# Reading an antibody's interface with VapC

The starting design is an antibody Fv, modelled with its heavy and light loops spread across helices and loops of the bacterial ribonuclease VapC.

Target sequence: MTVVVDASVVVAALVDAGSAGTWAEDLLQSEPLAAPHLMPVEAANIVRRAAIAGDISTDVAALAHMDLVTLPVELFPYEPFAPRVWELHRNLTAYEAWYVSLAEALGASLATLDGRLRRSSGPRCRFLAPANRPSRRPKAQ

Starting design: VH: QVQLVQSGAEVKKPGASVKVSCKASGYTFTDHDMNWVRQAPGQGLEWMGEIDPSDGDIYYDEKFQGRVTMTRDTSISTAYMELSRLRSDDTAVYYCARHPLMGGGDYNYWGQGTTVTVSS VL: DIQMTQSPSFLSASVGDRVTITCRASQSISKSVAWYQQKPEKAPKRLIYKASDLQSGVPSRFSGSGSGTEFTLTISSLQPEDFATYYCQQTWDFSGTFGQGTKLEIK

Here is the predicted structure of the unmutated complex.
């Protein structure tokens, strides 16, 4: 089943050292992938910011960018999805709506690490996220 | 250059509280979770909790729940850790440590440490 | 909780030796391991993350390997400045459990 992947999932697969990274790597290896043309640009910028922040070395960032460029993902232009993106504009950014519209059109799930997007009203696609994780944060009241 | 500068050493009596500060510079303070890790004399490293500086959301290790409070002031890029009802076994070096933008529980930058001594 | 069991607890070696420190996780954690060096009265310094990725500025004589439950830190040719305590840490979840440490002494 084709899965639409957002930049957060792709970057996690490339550089995340935790369990979200493992989940993302497994997803990218096990499913046919689709994304808007925007996805590689967003992912590259996240990798760039991580390198500038000192989170990853320059060499790791360069390898991550090469892996991003060679990732077997089918990329889609904006124009076919523009009408649906505009229907969603009150609830979602145009960036988010592009991913959602693509997933809807393909009958595919949208993989994302963004909980706000998953809980938003308007999307008619299903979402994929890491399986139920223990609370990362004990409630402080 | 990324720097985390902590407040100075503290000597406290049992039952008192201590508040340690960690001033961040060289990066966007609200982009990275801040963690607190302590090390008792001759012992290993112990995670205490973390705070997301962007919204103040916090996670405490169960061992410290009810005694620890982590806060931040984004106007001065400073994180705080307060530990109450101090006991002699709270004597340790307390570190702030910065979490990467993406990642698990690892820390790429550390403060210099703050020695807290609890003795009668 | 994910436990990290580090061995040996103490290691004595000569300058130029190849040194290997191991760490075992109580469950599979893929490559979610970081390694730290700590010198006396200093904060820990991250050497390696994601099991094998070298932190910028760390000498190439340091390397990491492993996946799943077994991980190693290797120093290919020990230098006098490598006298320190070394910690592994699981980075699988936010609690970030550390191993108990390996004190490396230079003969």
């Amino acid at each position: 089943m084709t899965v639409v992947v957002d930049a957060s999932v792709v970057v996690a697969a490339l550089v995340d050292a935790g369990s979200a990274g493992t989940w993302a790597e497994d997803l990218l290896q096990s499913e046919p992938l689709a994304a808007p043309h925007l996805m590689p640009v967003e992912a590259a910028n996240i990798v760039r910011r991580a390198a500038i922040a000192g989170d990853i070395s320059t060499d790791v960032a360069a390898l991550a960018h090469m892996d991003l460029v060679t990732l077997p993902v089918e990329l889609f232009p904006y124009e076919p999805f523009a009408p649906r993106v505009w229907e969603l504009h009150r609830n979602l950014t145009a960036y988010e709506a592009w991913y959602v519209s693509l997933a809807e059109a393909l009958g595919a799930s949208l993989a994302t690490l963004d909980g706000r997007l998953r809980r938003s009203s308007g999307p008619r696609c299903r979402f994929l996220a890491p399986a139920n994780r223990p609370s990362r944060r004990p409630k402080a009241q | 250059q990324v720097q985390l500068v902590q407040s100075g050493a503290e000597v406290k009596k049992p039952g008192a509280s201590v508040k340690v500060s960690c001033k961040a510079s060289g990066y966007t303070f609200t982009d990275h979770d801040m963690n607190w890790v302590r090390q008792a004399p001759g012992q290993g490293l112990e995670w205490m909790g973390e705070i997301d500086p962007s919204d103040g959301d916090i996670y405490y290790d169960e061992k410290f729940q009810g005694r620890v409070t982590m806060t931040r002031d984004t106007s001065i890029s400073t994180a705080y850790m307060e530990l109450s009802r101090l006991r002699s076994d709270d004597t340790a070096v307390y570190y702030c440590a910065r979490h990467p933008l993406m990642g698990g529980g690892d820390y790429n930058y550390w403060g210099q440490g703050t020695t807290v001594t609890v003795s009668s | 909780d994910i436990q990290m069991t580090q061995s040996p607890s103490f290691l004595s070696a000569s300058v130029g030796d190849r040194v290997t420190i191991t760490c075992r996780a109580s469950q599979s954690i893929s490559k979610s391991v970081a390694w730290y060096q700590q010198k006396p009265e200093k904060a820990p310094k991250r050497l390696i993350y994601k099991a094998s990725d070298l932190q910028s500025g760390v000498p190439s004589r340091f390397s990491g390997s492993g996946s799943g439950t077994e991980f190693t830190l290797t120093i290919s040719s020990l230098q006098p400045e490598d006298f320190a305590t070394y910690y592994c840490q699981q980075t699988w979840d936010f609690s970030g459990t550390f191993g108990q440490g390996t004190k490396l002494e230079i003969k």

Numbering is sequential along each chain. Heavy CDR-H3 sits centrally, with R98 forming a salt bridge to target D55 and L101 resting against target R49 and A50. The light chain hydrogen-bonds to target A17, S19 and T22, while heavy CDR-H2 meets the target's basic tail around R136.

All structures and binding changes here are computed predictions, not laboratory measurements. Each round edits the baseline, the best design so far.

## Around the target's loops and tail

Round 1. Is heavy H32K, in CDR-H1, likely to hurt the interaction?

Result: Yes, it is predicted to hurt badly. Heavy H32 only grazes target A53 and D55. Lysine might seem a good partner for that aspartate, but the variant cannot be placed reliably, so contacts do not explain the loss.

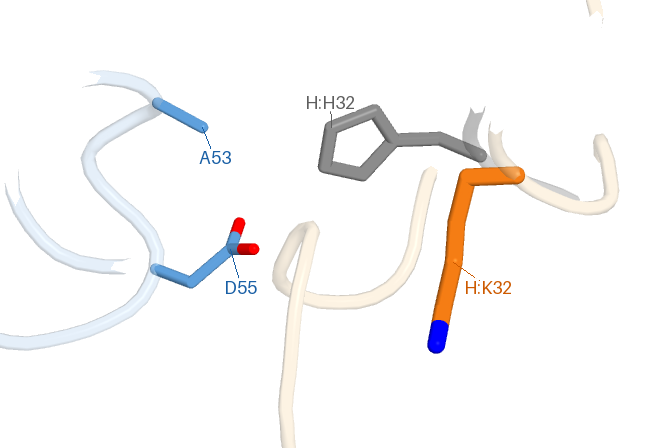
Heavy H32K overlaid on the earlier pose near target A53 and D55, with the old side chain gray, the new one orange and target residues blue. Only one of the repeated predictions is pictured each time, with dashes for its possible hydrogen bonds; the text follows the consensus of the predictions, so the two can differ.

Round 2. What does light S32I, in CDR-L1, do to binding?

Result: It greatly impairs predicted binding. Serine hydrogen-bonds to the backbone of target A17. Isoleucine is bulkier and lacks a hydroxyl, which may be why no dependable binding arrangement emerges.

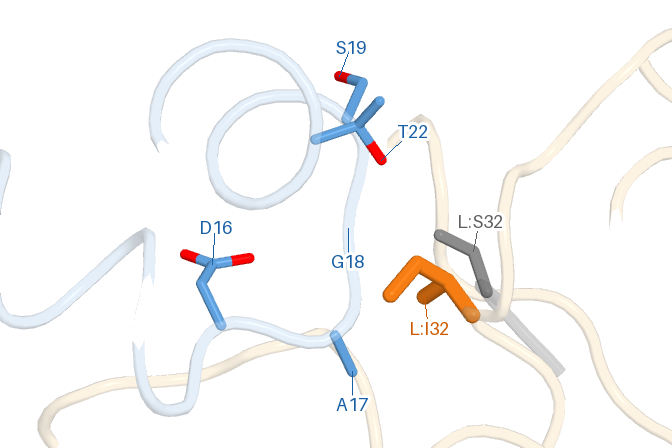
Light S32I overlaid on the earlier pose near target D16 through S19 and T22.

Round 3. How does heavy Y59I, in CDR-H2, affect affinity?

Result: Predicted affinity decreases sharply. Tyrosine lies against target R136, and its flat ring plausibly suits arginine better than a branched chain does. The variant's own position is uncertain.

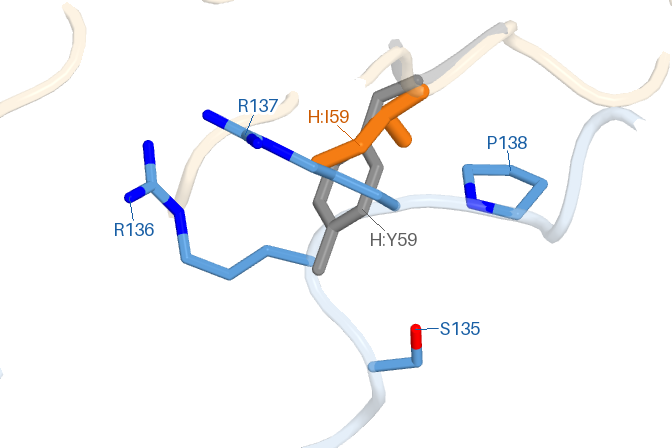
Heavy Y59I overlaid on the earlier pose near target S135 through P138.

Round 4. Does heavy D52N, in CDR-H2, compromise binding?

Result: Yes, modelled binding is severely compromised. The aspartate has no consistent target partner, and the variant finds no convincing placement. Losing negative charge near the basic tail could matter, but no contact shows this.

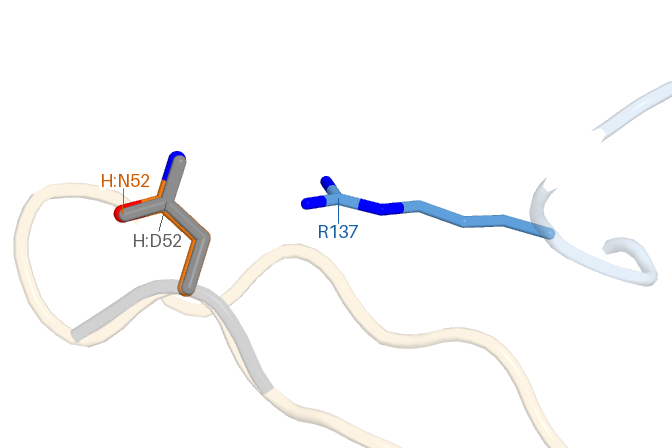
Heavy D52N overlaid on the earlier pose near target R137.

## The central heavy loop

Round 5. Would heavy L101R hurt the interaction?

Result: Yes, a large loss is predicted. Leucine nestles against target R49, A50 and D55, and its backbone hydrogen-bonds to that aspartate. Arginine would bring extra length and positive charge beside target R49, a possible reason the modelled complex becomes unreliable.

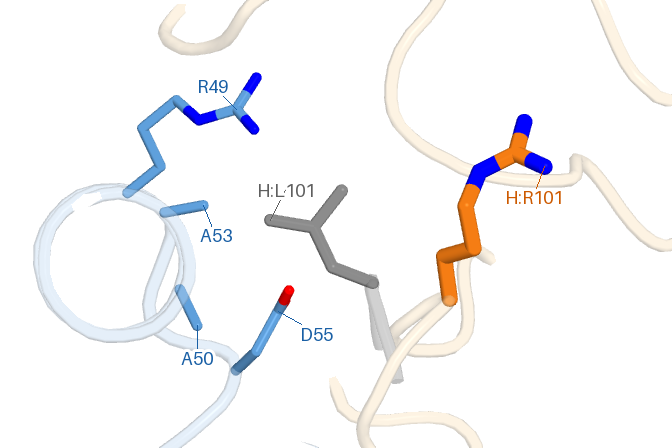
Heavy L101R with target R49, A50, A53 and D55.

Round 6. What happens to binding with heavy G104Y?

Result: Predicted binding is strongly impaired. Glycine skims target D16, A17 and G18, while the tyrosine variant has no trustworthy fit. The loop may need glycine's small size or backbone freedom.

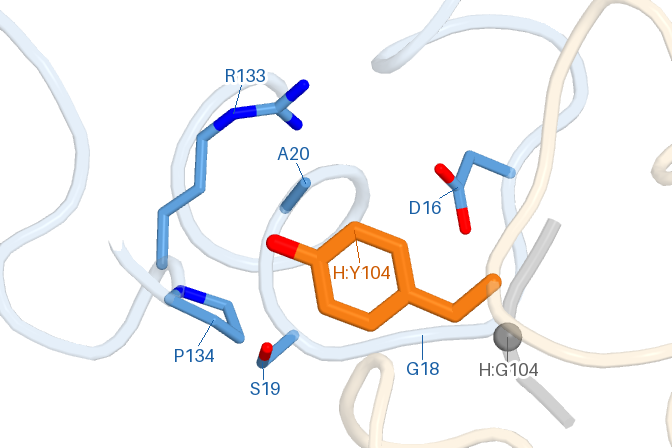
Heavy G104Y with target D16, G18, S19, R133 and P134.

Round 7. What is the effect of heavy H99K on affinity?

Result: Predicted affinity increases, and this variant replaces the starting design as the baseline. Neither histidine nor lysine touches the target consistently. Nearby heavy M102 gains contact with target I46, so the benefit may come indirectly from how the loop settles.

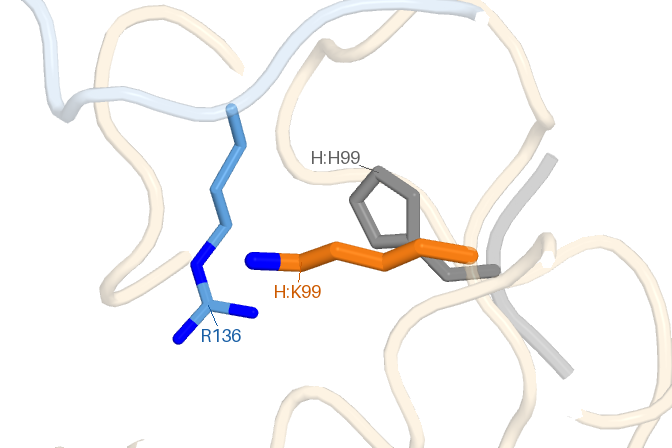
Heavy H99K with target R136.

Round 8. Is binding compromised by heavy G104S?

Result: Yes, computed binding weakens, so glycine stays. Serine brushes target R136 instead of the D16 to G18 loop. Light F94 gains contact with target R133, but heavy Y59 leaves target R136, and heavy R98 and light T91 lose hydrogen bonds to the target backbone. Even a small side chain seems to disturb the fit here.

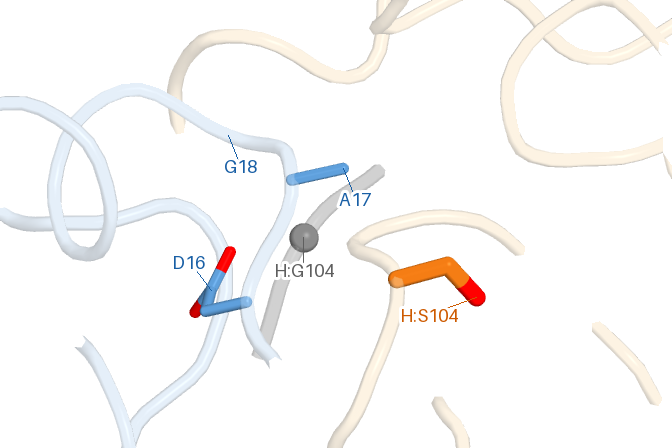
Heavy G104S with target D16, A17 and G18.

## Beside the basic tail

Round 9. Is heavy S54W, in CDR-H2, likely to harm the interaction?

Result: Yes, the predicted interaction suffers, and the edit is dropped. Neither residue holds a target contact. Heavy M102 trades target V15 and I46 for A12, which suggests an indirect cost in hydrophobic packing.

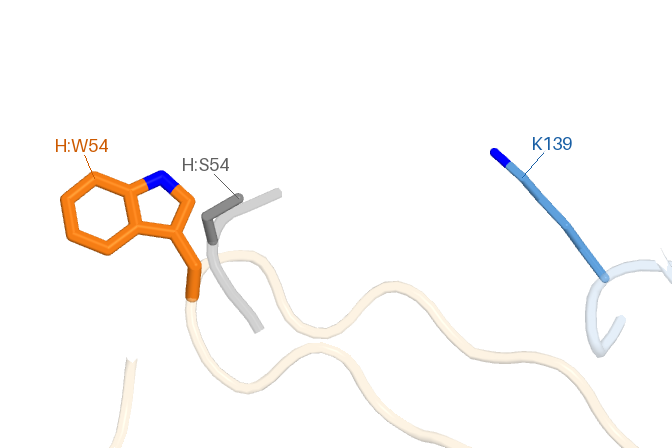
Heavy S54W with target K139.

Round 10. What does light F94D, in CDR-L3, do to binding?

Result: It enhances predicted binding and joins the baseline. Phenylalanine leans on target P134, whereas aspartate only lightly meets target S135 and R136. A negative charge probably suits this arginine-rich stretch better than an aromatic ring at this position.

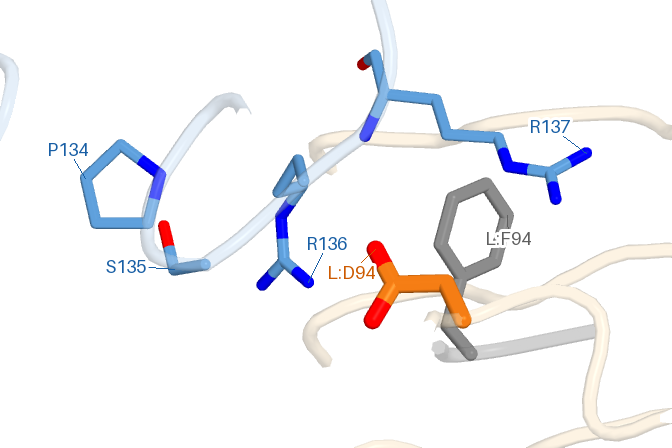
Light F94D with target P134 through R137.

## The center and its rim

Round 11. How does affinity respond to heavy L101V, in CDR-H3?

Result: Computed affinity decreases, so leucine remains. Valine keeps the backbone hydrogen bond to target D55 but loses the packing against target R49 and A50, probably because it is shorter. Heavy H32 gains a hydrogen bond to target D55, while light S30 loses its packing against target T22 and light K50 its salt bridge to target E25.

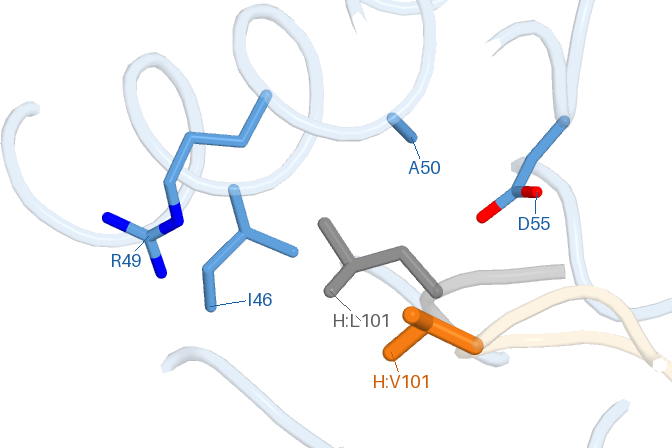
Heavy L101V with target I46, R49, A50 and D55.

Round 12. Does light D53W, in CDR-L2, compromise binding?

Result: No, predicted binding is about the same, and the baseline stands. Aspartate rests against target V60. Tryptophan keeps that contact and reaches target V15, while light K50 gains a hydrogen bond to the backbone of target D16. Added contacts do not necessarily improve a design.

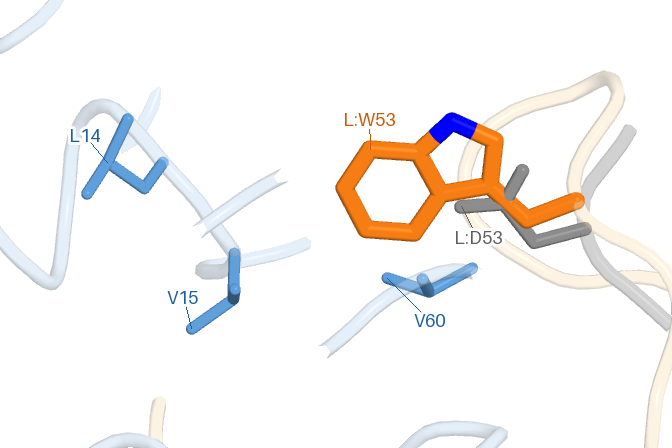
Light D53W with target L14, V15 and V60.

Round 13. Would heavy N108S, in CDR-H3, hurt the interaction?

Result: No, it is predicted to help, and the edit is carried forward. Asparagine hydrogen-bonds to target D55, whereas serine scarcely reaches target G54 and D55. A salt bridge between heavy D33 and target R136 also disappears, so the contacts leave the gain unexplained.

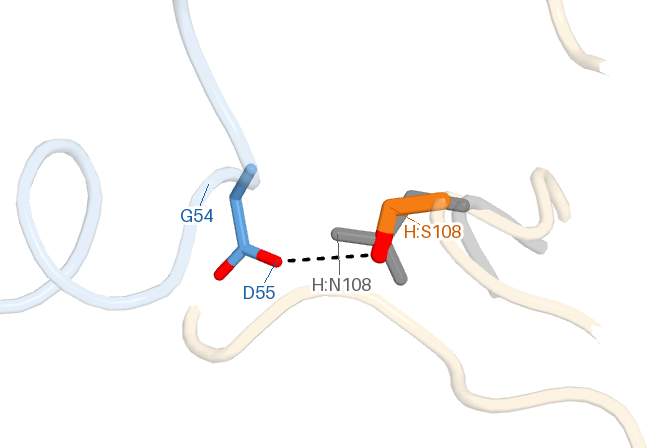
Heavy N108S with target G54 and D55.

Round 14. What does heavy S54D, in CDR-H2, do to binding?

Result: It leaves predicted binding essentially unchanged and is not kept. Like serine, aspartate makes no lasting target contact. Light D94 loses a salt bridge that it forms with target R133 in the baseline, without an evident net cost.

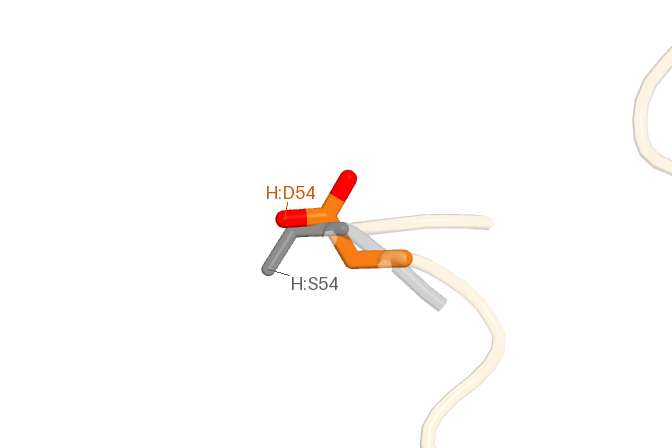
Heavy S54D, with no target residue close enough to draw.

## What VapC wants from a binder

The best design in the series is heavy H99K + heavy N108S + light F94D, predicted to bind far better than the start.

Final design: VH: QVQLVQSGAEVKKPGASVKVSCKASGYTFTDHDMNWVRQAPGQGLEWMGEIDPSDGDIYYDEKFQGRVTMTRDTSISTAYMELSRLRSDDTAVYYCARKPLMGGGDYSYWGQGTTVTVSS VL: DIQMTQSPSFLSASVGDRVTITCRASQSISKSVAWYQQKPEKAPKRLIYKASDLQSGVPSRFSGSGSGTEFTLTISSLQPEDFATYYCQQTWDDSGTFGQGTKLEIK

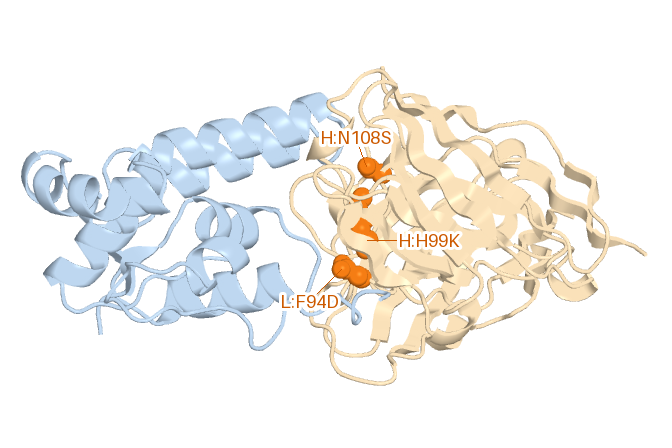
The final complex, with the target pale blue, the binder pale orange and side chains that differ from the start as orange spheres.

The predictions favor an interface centered on heavy CDR-H3. Positive heavy R98 pairs with target D55, and hydrophobic heavy M102 lies against target S8, V11, A12 and I46. Heavy 101 does best with leucine's nonpolar reach, and heavy 104 with glycine, whose backbone hydrogen-bonds to target D16. Lysine at heavy 99 and serine at heavy 108 are preferred despite little direct contact.

Around that center, the models favor small, polar light S32 against the backbone of target A17, with light W92 covering target S19 and T22. Acidic side chains meet the basic tail: light D94, heavy D61 and heavy D57 pair with target R133, R137 and K139, respectively.

The predictions also favor keeping heavy H32, D52 and Y59, though each faces only one alternative here. They argue against bulk at light 32 or heavy 54, an added side chain at heavy 104, and a shorter or positively charged residue at heavy 101.